Scientist: The target is a ribbon-helix-helix domain-containing protein from Thalassobaculum, possibly just one domain of it: MQEADLNSDGKNRHRLRRNVTIGERRTSVSLEGHVWLGLSDVCQREAIDIDALCTEVDRRRVRSSMSSALRVFLLLYFRGLAEAIGNHHAAGRPDGAGHLAMALDVFSAGEQLREAA

The starting design is a 70-residue minibinder: MSSPSSSSSSEDKRRRKARRRLARRFYMQLIEFRRALESGDDDDDPEFLAYLKRILNDALRLLRRWLANN

Here is the predicted structure of the unmutated complex.
Amino acid sequence: MQEADLNSDGKNRHRLRRNVTIGERRTSVSLEGHVWLGLSDVCQREAIDIDALCTEVDRRRVRSSMSSALRVFLLLYFRGLAEAIGNHHAAGRPDGAGHLAMALDVFSAGEQLREAA
Amino acid sequence: MSSPSSSSSSEDKRRRKARRRLARRFYMQLIEFRRALESGDDDDDPEFLAYLKRILNDALRLLRRWLANN
Repeated sequence: MQEADLNSDGKNRHRLRRNVTIGERRTSVSLEGHVWLGLSDVCQREAIDIDALCTEVDRRRVRSSMSSALRVFLLLYFRGLAEAIGNHHAAGRPDGAGHLAMALDVFSAGEQLREAA
Repeated sequence: MSSPSSSSSSEDKRRRKARRRLARRFYMQLIEFRRALESGDDDDDPEFLAYLKRILNDALRLLRRWLANN
């Protein structure tokens, strides 16, 4: 029996396998608990579900594994939020819709740059 | 007379508190993420890992600076 043993402690540092639907496919993605929590926060903020978020990342993925792609995307999203939070006095007010699109665009550009290099 | 209702000031304080809480939550999640990357349990190549670490450290720097000032 694969993945049935979930009684372990320290789940934030251990990878957790969860099923997500990407397009019409169910697939298993292994990510640390803190990464799953971060993706959930993105979903709540952007008002999309996890399957839709993973689908958007997968559509832009080139060389990265699905788990690595989601990790890169999450970091790019948080960096964008950090920039907006730091610049809220100037003009960096987030409207919500721009942060997801920007993170996906930066992720896609990074995937294409790594392939061409 | 010219000032709006007092509830707009209370909304600003509530919004700032929510932003601080969100920033703290993101900061803690990124710290745990850095720890996972430094443990080296991923099979990605070193150049990709360096890229991940650069993005992560940029985000941490921005959040830490904001939290220190707010």

How does it sit?

Colleague: Two binder helices lie against a mostly helical surface. From the first, F26, L30 and F33 cover target residues including L75, F78 and L81. From the second, F48, L52, I55, L62 and W66 follow the target from V72 to I85. In the loop between them, binder D42 pairs with target R15 and R71. The structures are computed, and every effect comes from comparing predicted interfaces rather than from measurement.

Scientist: The first round makes the mutations R25Y, E32V and L62F. Is that a gain or a loss for binding?

Colleague: Seemingly a loss, as predicted, so all are dropped. Binder V32 settles against target H34, but Y25 finds no steady partner and F62 only keeps leucine's contacts with target A82 and E83. Binder R19 and F33 also lose packing, and no single mutation can be blamed.

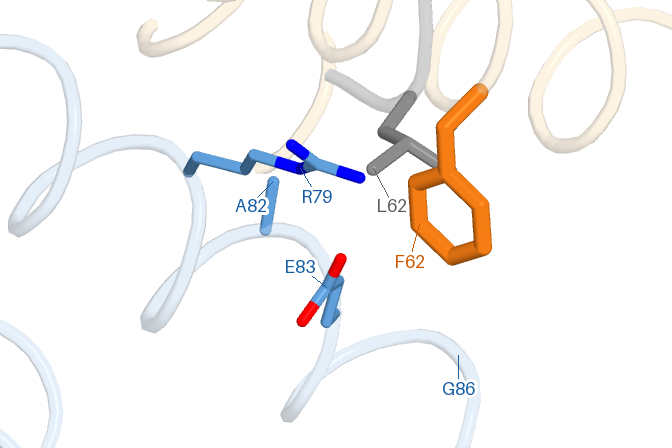
L62F near target R79, A82, E83 and G86, with the old side chain gray, the new one orange and target residues blue. Here and below, any dashes link polar atoms that lie close in one sampled model; the text follows the consensus of the predictions, so the two can differ.

Scientist: What's E32H alone likely to do to binding?

Colleague: Likely enhance it greatly, by the prediction, so it is kept. The glutamate in the binder's first helix only grazes target H34, whereas histidine packs against it. A flat, largely neutral ring probably suits that neighbor better than a carboxylate that prefers water.

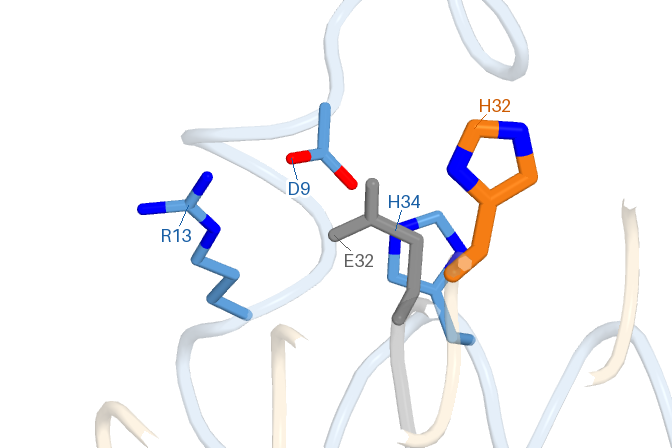
E32H with target D9, R13 and H34.

Scientist: Tell me whether F48Y leaves binding better or worse than in the best design so far.

Colleague: Much worse, as modelled, and it is discarded. In the binder's second helix, phenylalanine rests on target S68 and V72. Tyrosine keeps both, reaches target R114 and hydrogen-bonds to target S64 and E111. These added contacts don't explain the loss.

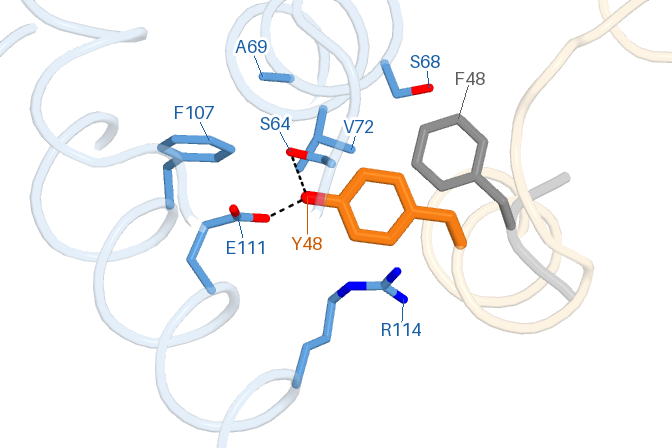
F48Y among target S64, S68, V72, E111 and R114.

Scientist: Would the binder bind better or worse after A18R and L37I?

Colleague: Better, the prediction says, and both carry forward. Binder position 18 has no steady contact before or after, and I37 merely brushes target L75, where leucine had no lasting partner. Binder W66 gains packing on target G86. A subtle resettling may be responsible, though neither mutation can claim it.

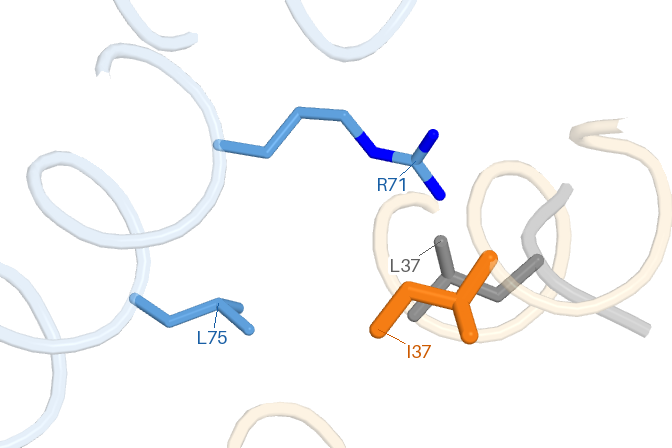
L37I beside target R71 and L75.

Scientist: Do you see A36L, D42H and L62M as a gain or a loss?

Colleague: A large predicted loss, so they go. Binder L36 adds target R13 to alanine's contact with target E32, and M62 packs where leucine did. But H42 gives up the loop's salt bridge to target R71, plausibly a cost beside an arginine. Binder R19 and F33 lose contacts too, so the cause is uncertain.

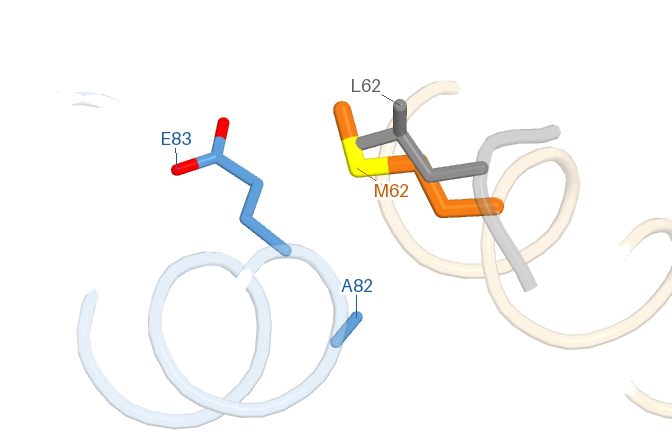
L62M against target A82 and E83.

Scientist: What should L22I do to binding?

Colleague: It is expected to diminish it sharply, so leucine stays. Binder L22, in the first helix, rests on target P94, while isoleucine has no steady contact. Binder R19 also loses P94 and its hydrogen bonds to the backbone of target A84 and I85. Branching close to the backbone may unsettle this particular design's pose.

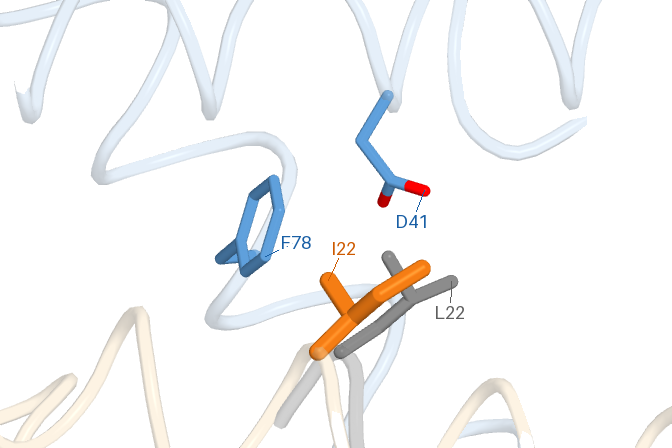
L22I with target D41 and F78, the old binder laid onto the new pose.

Scientist: Do Q29H, F33L and F48Y together leave binding better or worse?

Colleague: Better, as computed, and all three are adopted. Binder H29 keeps glutamine's packing on target F78 and adds a hydrogen bond to target D41, a natural partner for a histidine NH. The smaller L33 holds target L74 and L75 and picks up R71, leaving H34, G38 and F78. Y48 now packs only on target R114. Tyrosine hurt on its own earlier, so either the surroundings now suit it or the other mutations outweigh it. Binder R19 loses its bonds to the target backbone here too, so losing them need not sink a design.

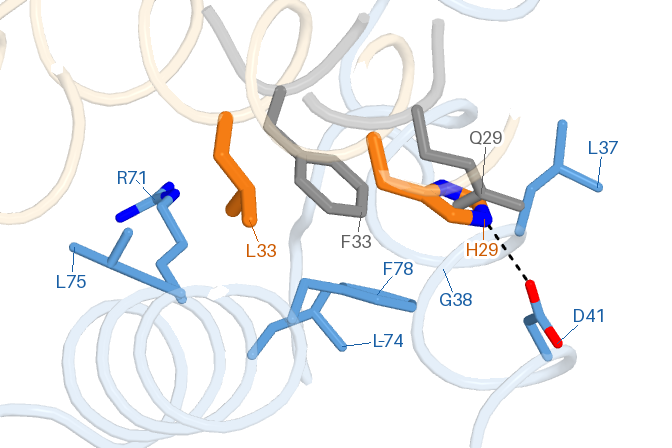
F33L and Q29H with target G38, D41, R71, L74, L75 and F78.

Scientist: Would binding be better or worse after I37R and L56Q?

Colleague: Neither; it is predicted to be similar, and they aren't kept. Binder R37 skims target L75 as isoleucine does, and Q56 packs on it as leucine does. Both positions seem to tolerate a polar residue, perhaps because its carbon stem supplies the contact.

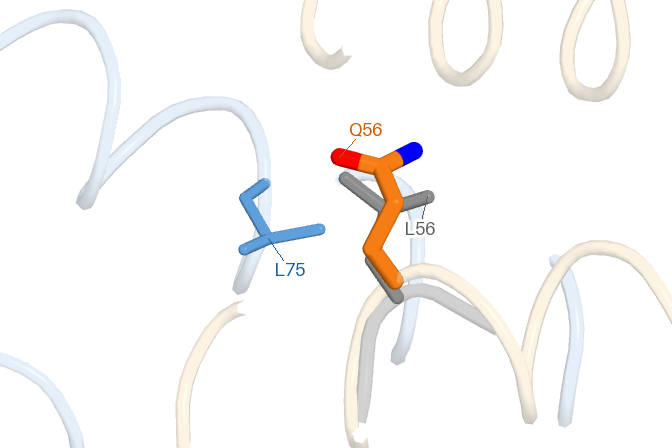
L56Q next to target L75.

Scientist: Is the variant with R15Y and L63F a gain or a loss?

Colleague: Seemingly a heavy loss in the prediction, so it is set aside. Binder Y15 only grazes target R93, where arginine had no steady contact. F63 adds target L81 to leucine's A82 and I85, but binder F26 loses target I85, and binder L62 and W66 lose target G86. The ring may be wedging its neighbors away.

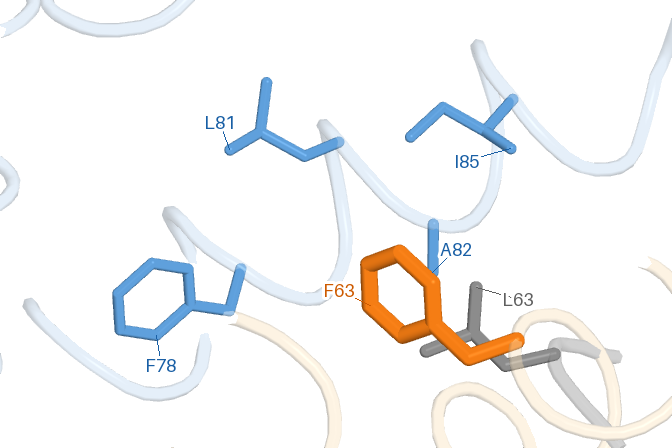
L63F with target F78, L81, A82 and I85.

Scientist: What are R35E and L62T likely to do?

Colleague: Likely nothing, as modelled, so the best design so far stands. Binder E35 removes a positive charge from beside target R13 but forms no steady contact. T62 trades leucine's packing on target E83 and G86 for light touches on A82 and G86. The effects may cancel, or both may be small.

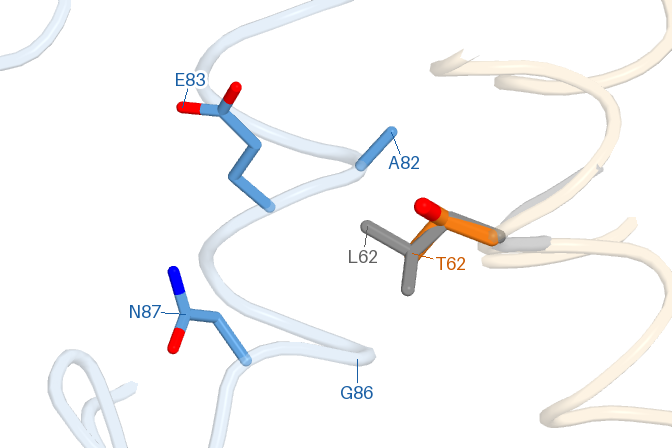
L62T near target A82, E83, G86 and N87.

Scientist: Tell me whether L52I and L56W leave binding better or worse.

Colleague: Far worse, by the prediction, and neither is retained. Binder I52 keeps target V72 but loses leucine's contact with L75, while W56 still packs only on L75. Farther along that helix, binder L62, L63 and W66 lose contacts with target I85 or G86. Tryptophan's bulk may lever the helix away, though the isoleucine could contribute.

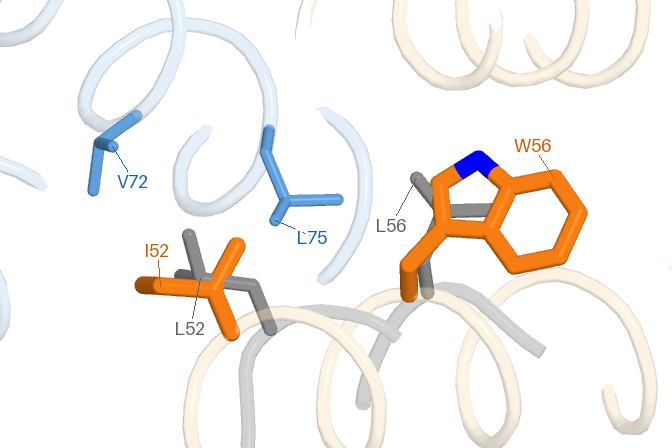
L52I and L56W against target V72 and L75.

Scientist: Would the binder do better or worse with D43E?

Colleague: Neither; predicted binding is similar, so aspartate remains. This binder loop residue goes from no steady contact to brushing target S68. The same charge with a little more reach apparently changes little.

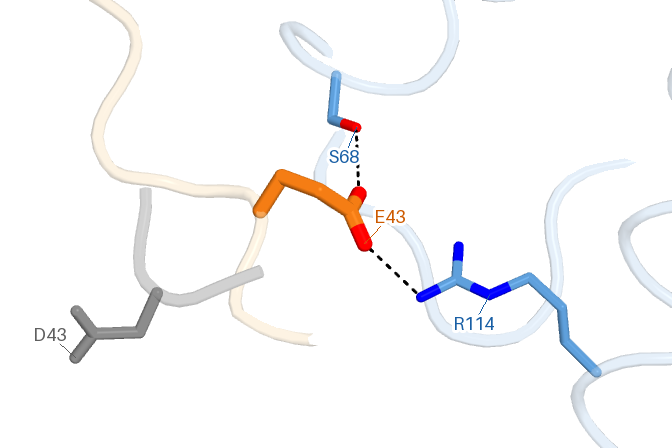
D43E with target S68 and R114, the old binder laid onto the new pose.

Scientist: G40N with L56A: gain or loss?

Colleague: A predicted gain, and both carry forward. Glycine in the binder's loop has no steady contact, whereas N40 hydrogen-bonds to target R15 and E32 and packs on R71. An amide both donates and accepts hydrogen bonds, which suits those opposite charges. A56 mostly withdraws from target L75, while binder I55 gains target R79 and binder D45 pairs with target R114. The new bonds or the extra room could be responsible.

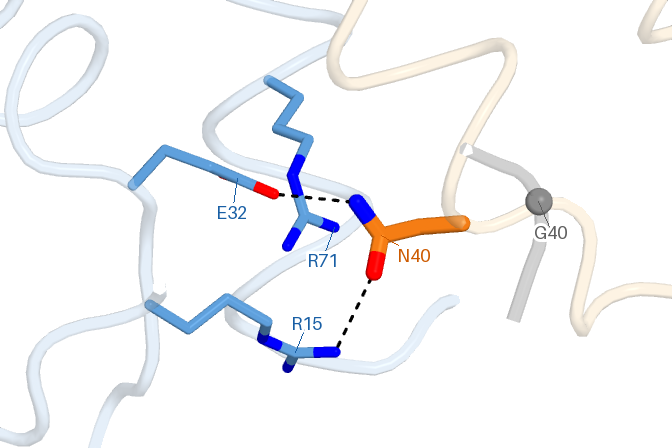
G40N among target R15, E32 and R71.

Scientist: What are L30K, Y51L and L63M likely to do to binding?

Colleague: The prediction has it falling steeply, and they are rejected. Beforehand, binder L30 rests on target F78, L63 rests on target A82 and I85, and Y51 has no steady contact. Afterward the binder can't be placed reliably, so there are no new contacts to read. Burying lysine's charge against F78 is my suspect, but that is inference.

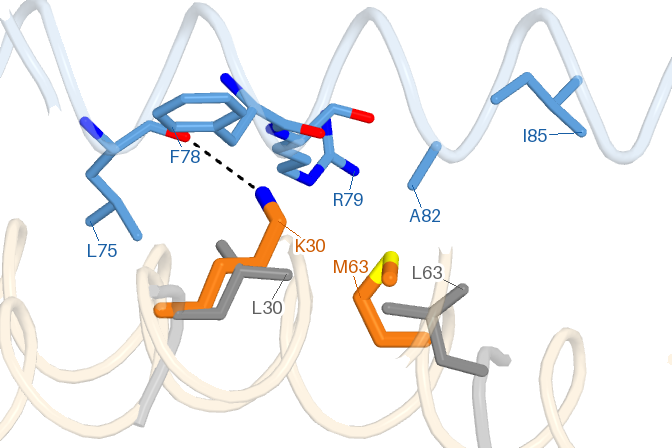
L30K and L63M with target L75, F78, R79, A82 and I85.

Scientist: Do L52M and L62M leave binding better or worse than in the best design so far?

Colleague: Neither; it is computed to be about equal, so the leucines stay. Binder M52 retains target V72 and L75, as a flexible hydrophobic side chain might, and M62 keeps target E83 but not G86. Binder H29 and L33 gain packing while N40 loses its contacts, which suggests those aren't indispensable.

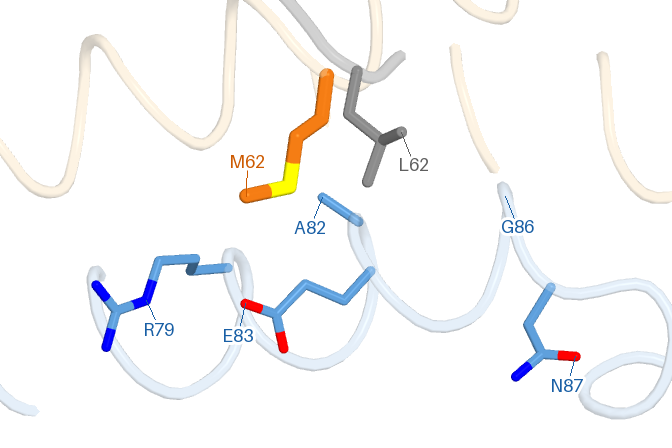
L62M with target R79, A82, E83, G86 and N87.

Scientist: Would binding be better or worse after R25A and E47G?

Colleague: Neither, the prediction suggests, and they are left out. Binder A25 removes a positive charge near target R45, and position 47 has no steady contact either way. That repulsion may be mild, or glycine may offset the relief by loosening the second helix.

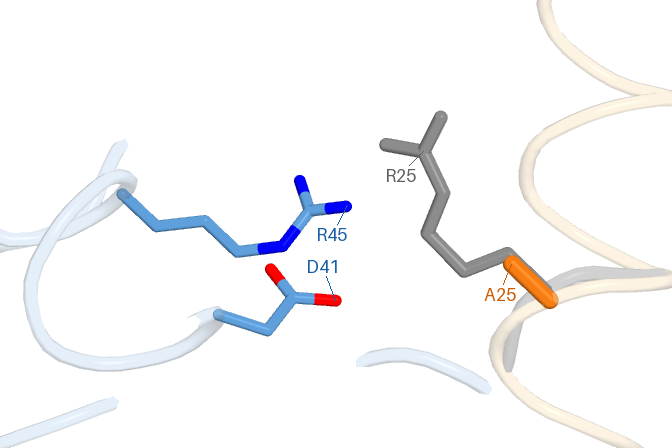
R25A near target D41 and R45.

Scientist: Are F26P and I37M a gain or a loss, in your view?

Colleague: Seemingly a loss, as modelled, so both are dropped. Binder F26 spans target R45, F78, L81, I85 and P94, and proline keeps only L81. M37 adds target V72 to isoleucine's R71 and L75. Proline is the likelier cause, since it removes a broad ring and tends to disrupt helices.

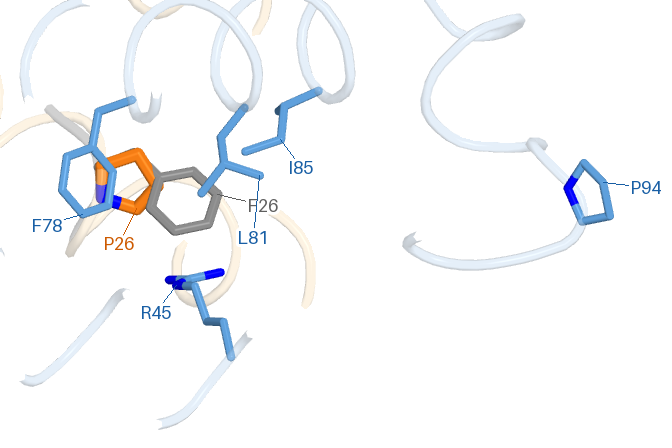
F26P with target R45, F78, L81, I85 and P94.

Scientist: What's L22I likely to do in the present design?

Colleague: Likely nothing, by the prediction, and leucine is retained. Binder I22 again loses target P94, now just grazing I85, and binder A23 loses its contact with I85. The same mutation was very costly earlier, so its effect evidently depends on the rest of the design.

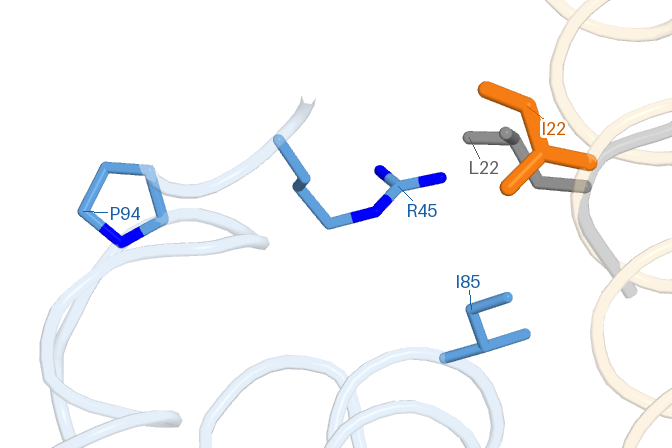
L22I near target R45, I85 and P94.

Scientist: Tell me whether F26Y, R35W and N40A leave binding better or worse.

Colleague: Neither; predicted binding looks about equal, so none is adopted. Binder Y26 keeps phenylalanine's packing except on target P94 and hydrogen-bonds to target R45. W35 packs on target R13 without arginine's repulsion. A40 gives up the hydrogen bonds to target R15 and E32, so gains and losses may balance.

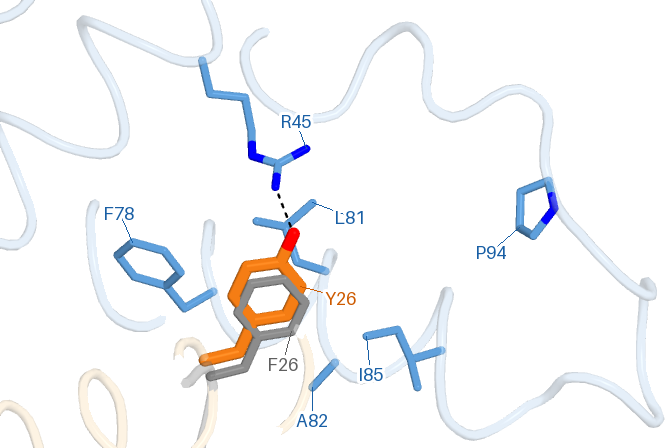
F26Y with target R45, F78, L81, A82, I85 and P94.

Scientist: Which design comes out best overall?

Colleague: The one carrying A18R, Q29H, E32H, F33L, L37I, G40N, F48Y and L56A. It is predicted to bind far better than the start, with a confidently modelled interface in which binder R18 now pairs with target D95. Its sequence is: MSSPSSSSSSEDKRRRKRRRRLARRFYMHLIHLRRAIESNDDDDDPEYLAYLKRIANDALRLLRRWLANN

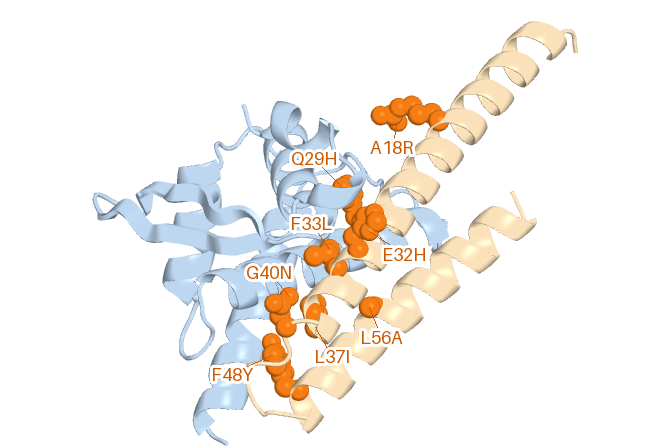
The final complex, with the target pale blue, the binder pale orange and side chains that differ from the start as orange spheres.

Scientist: So what does this target want from a binder?

Colleague: The predictions favor close hydrophobic cover of target V72, L75, F78, L81, A82 and I85. On the binder, that means an aromatic ring at 26, leucine at 30 and 63, leucine or methionine at 52, and W66 against target I85 and G86. Histidine at 32, facing target H34, is the one gain traced to a single mutation. Binder H29 bonding to target D41, L33 packing near target L74, N40 between target R15 and E32, and a small residue at 56 are favored as parts of combinations. Acidic loop residues complement the target's arginines, while binder positions 35, 37 and 62 look fairly tolerant.

The predictions disfavor variants with proline at 26, lysine at 30, histidine at 42 or large rings at 56 and 63, though each came with other mutations. Y48 and I22 need judging within each design, and extra contacts alone don't guarantee better predicted binding.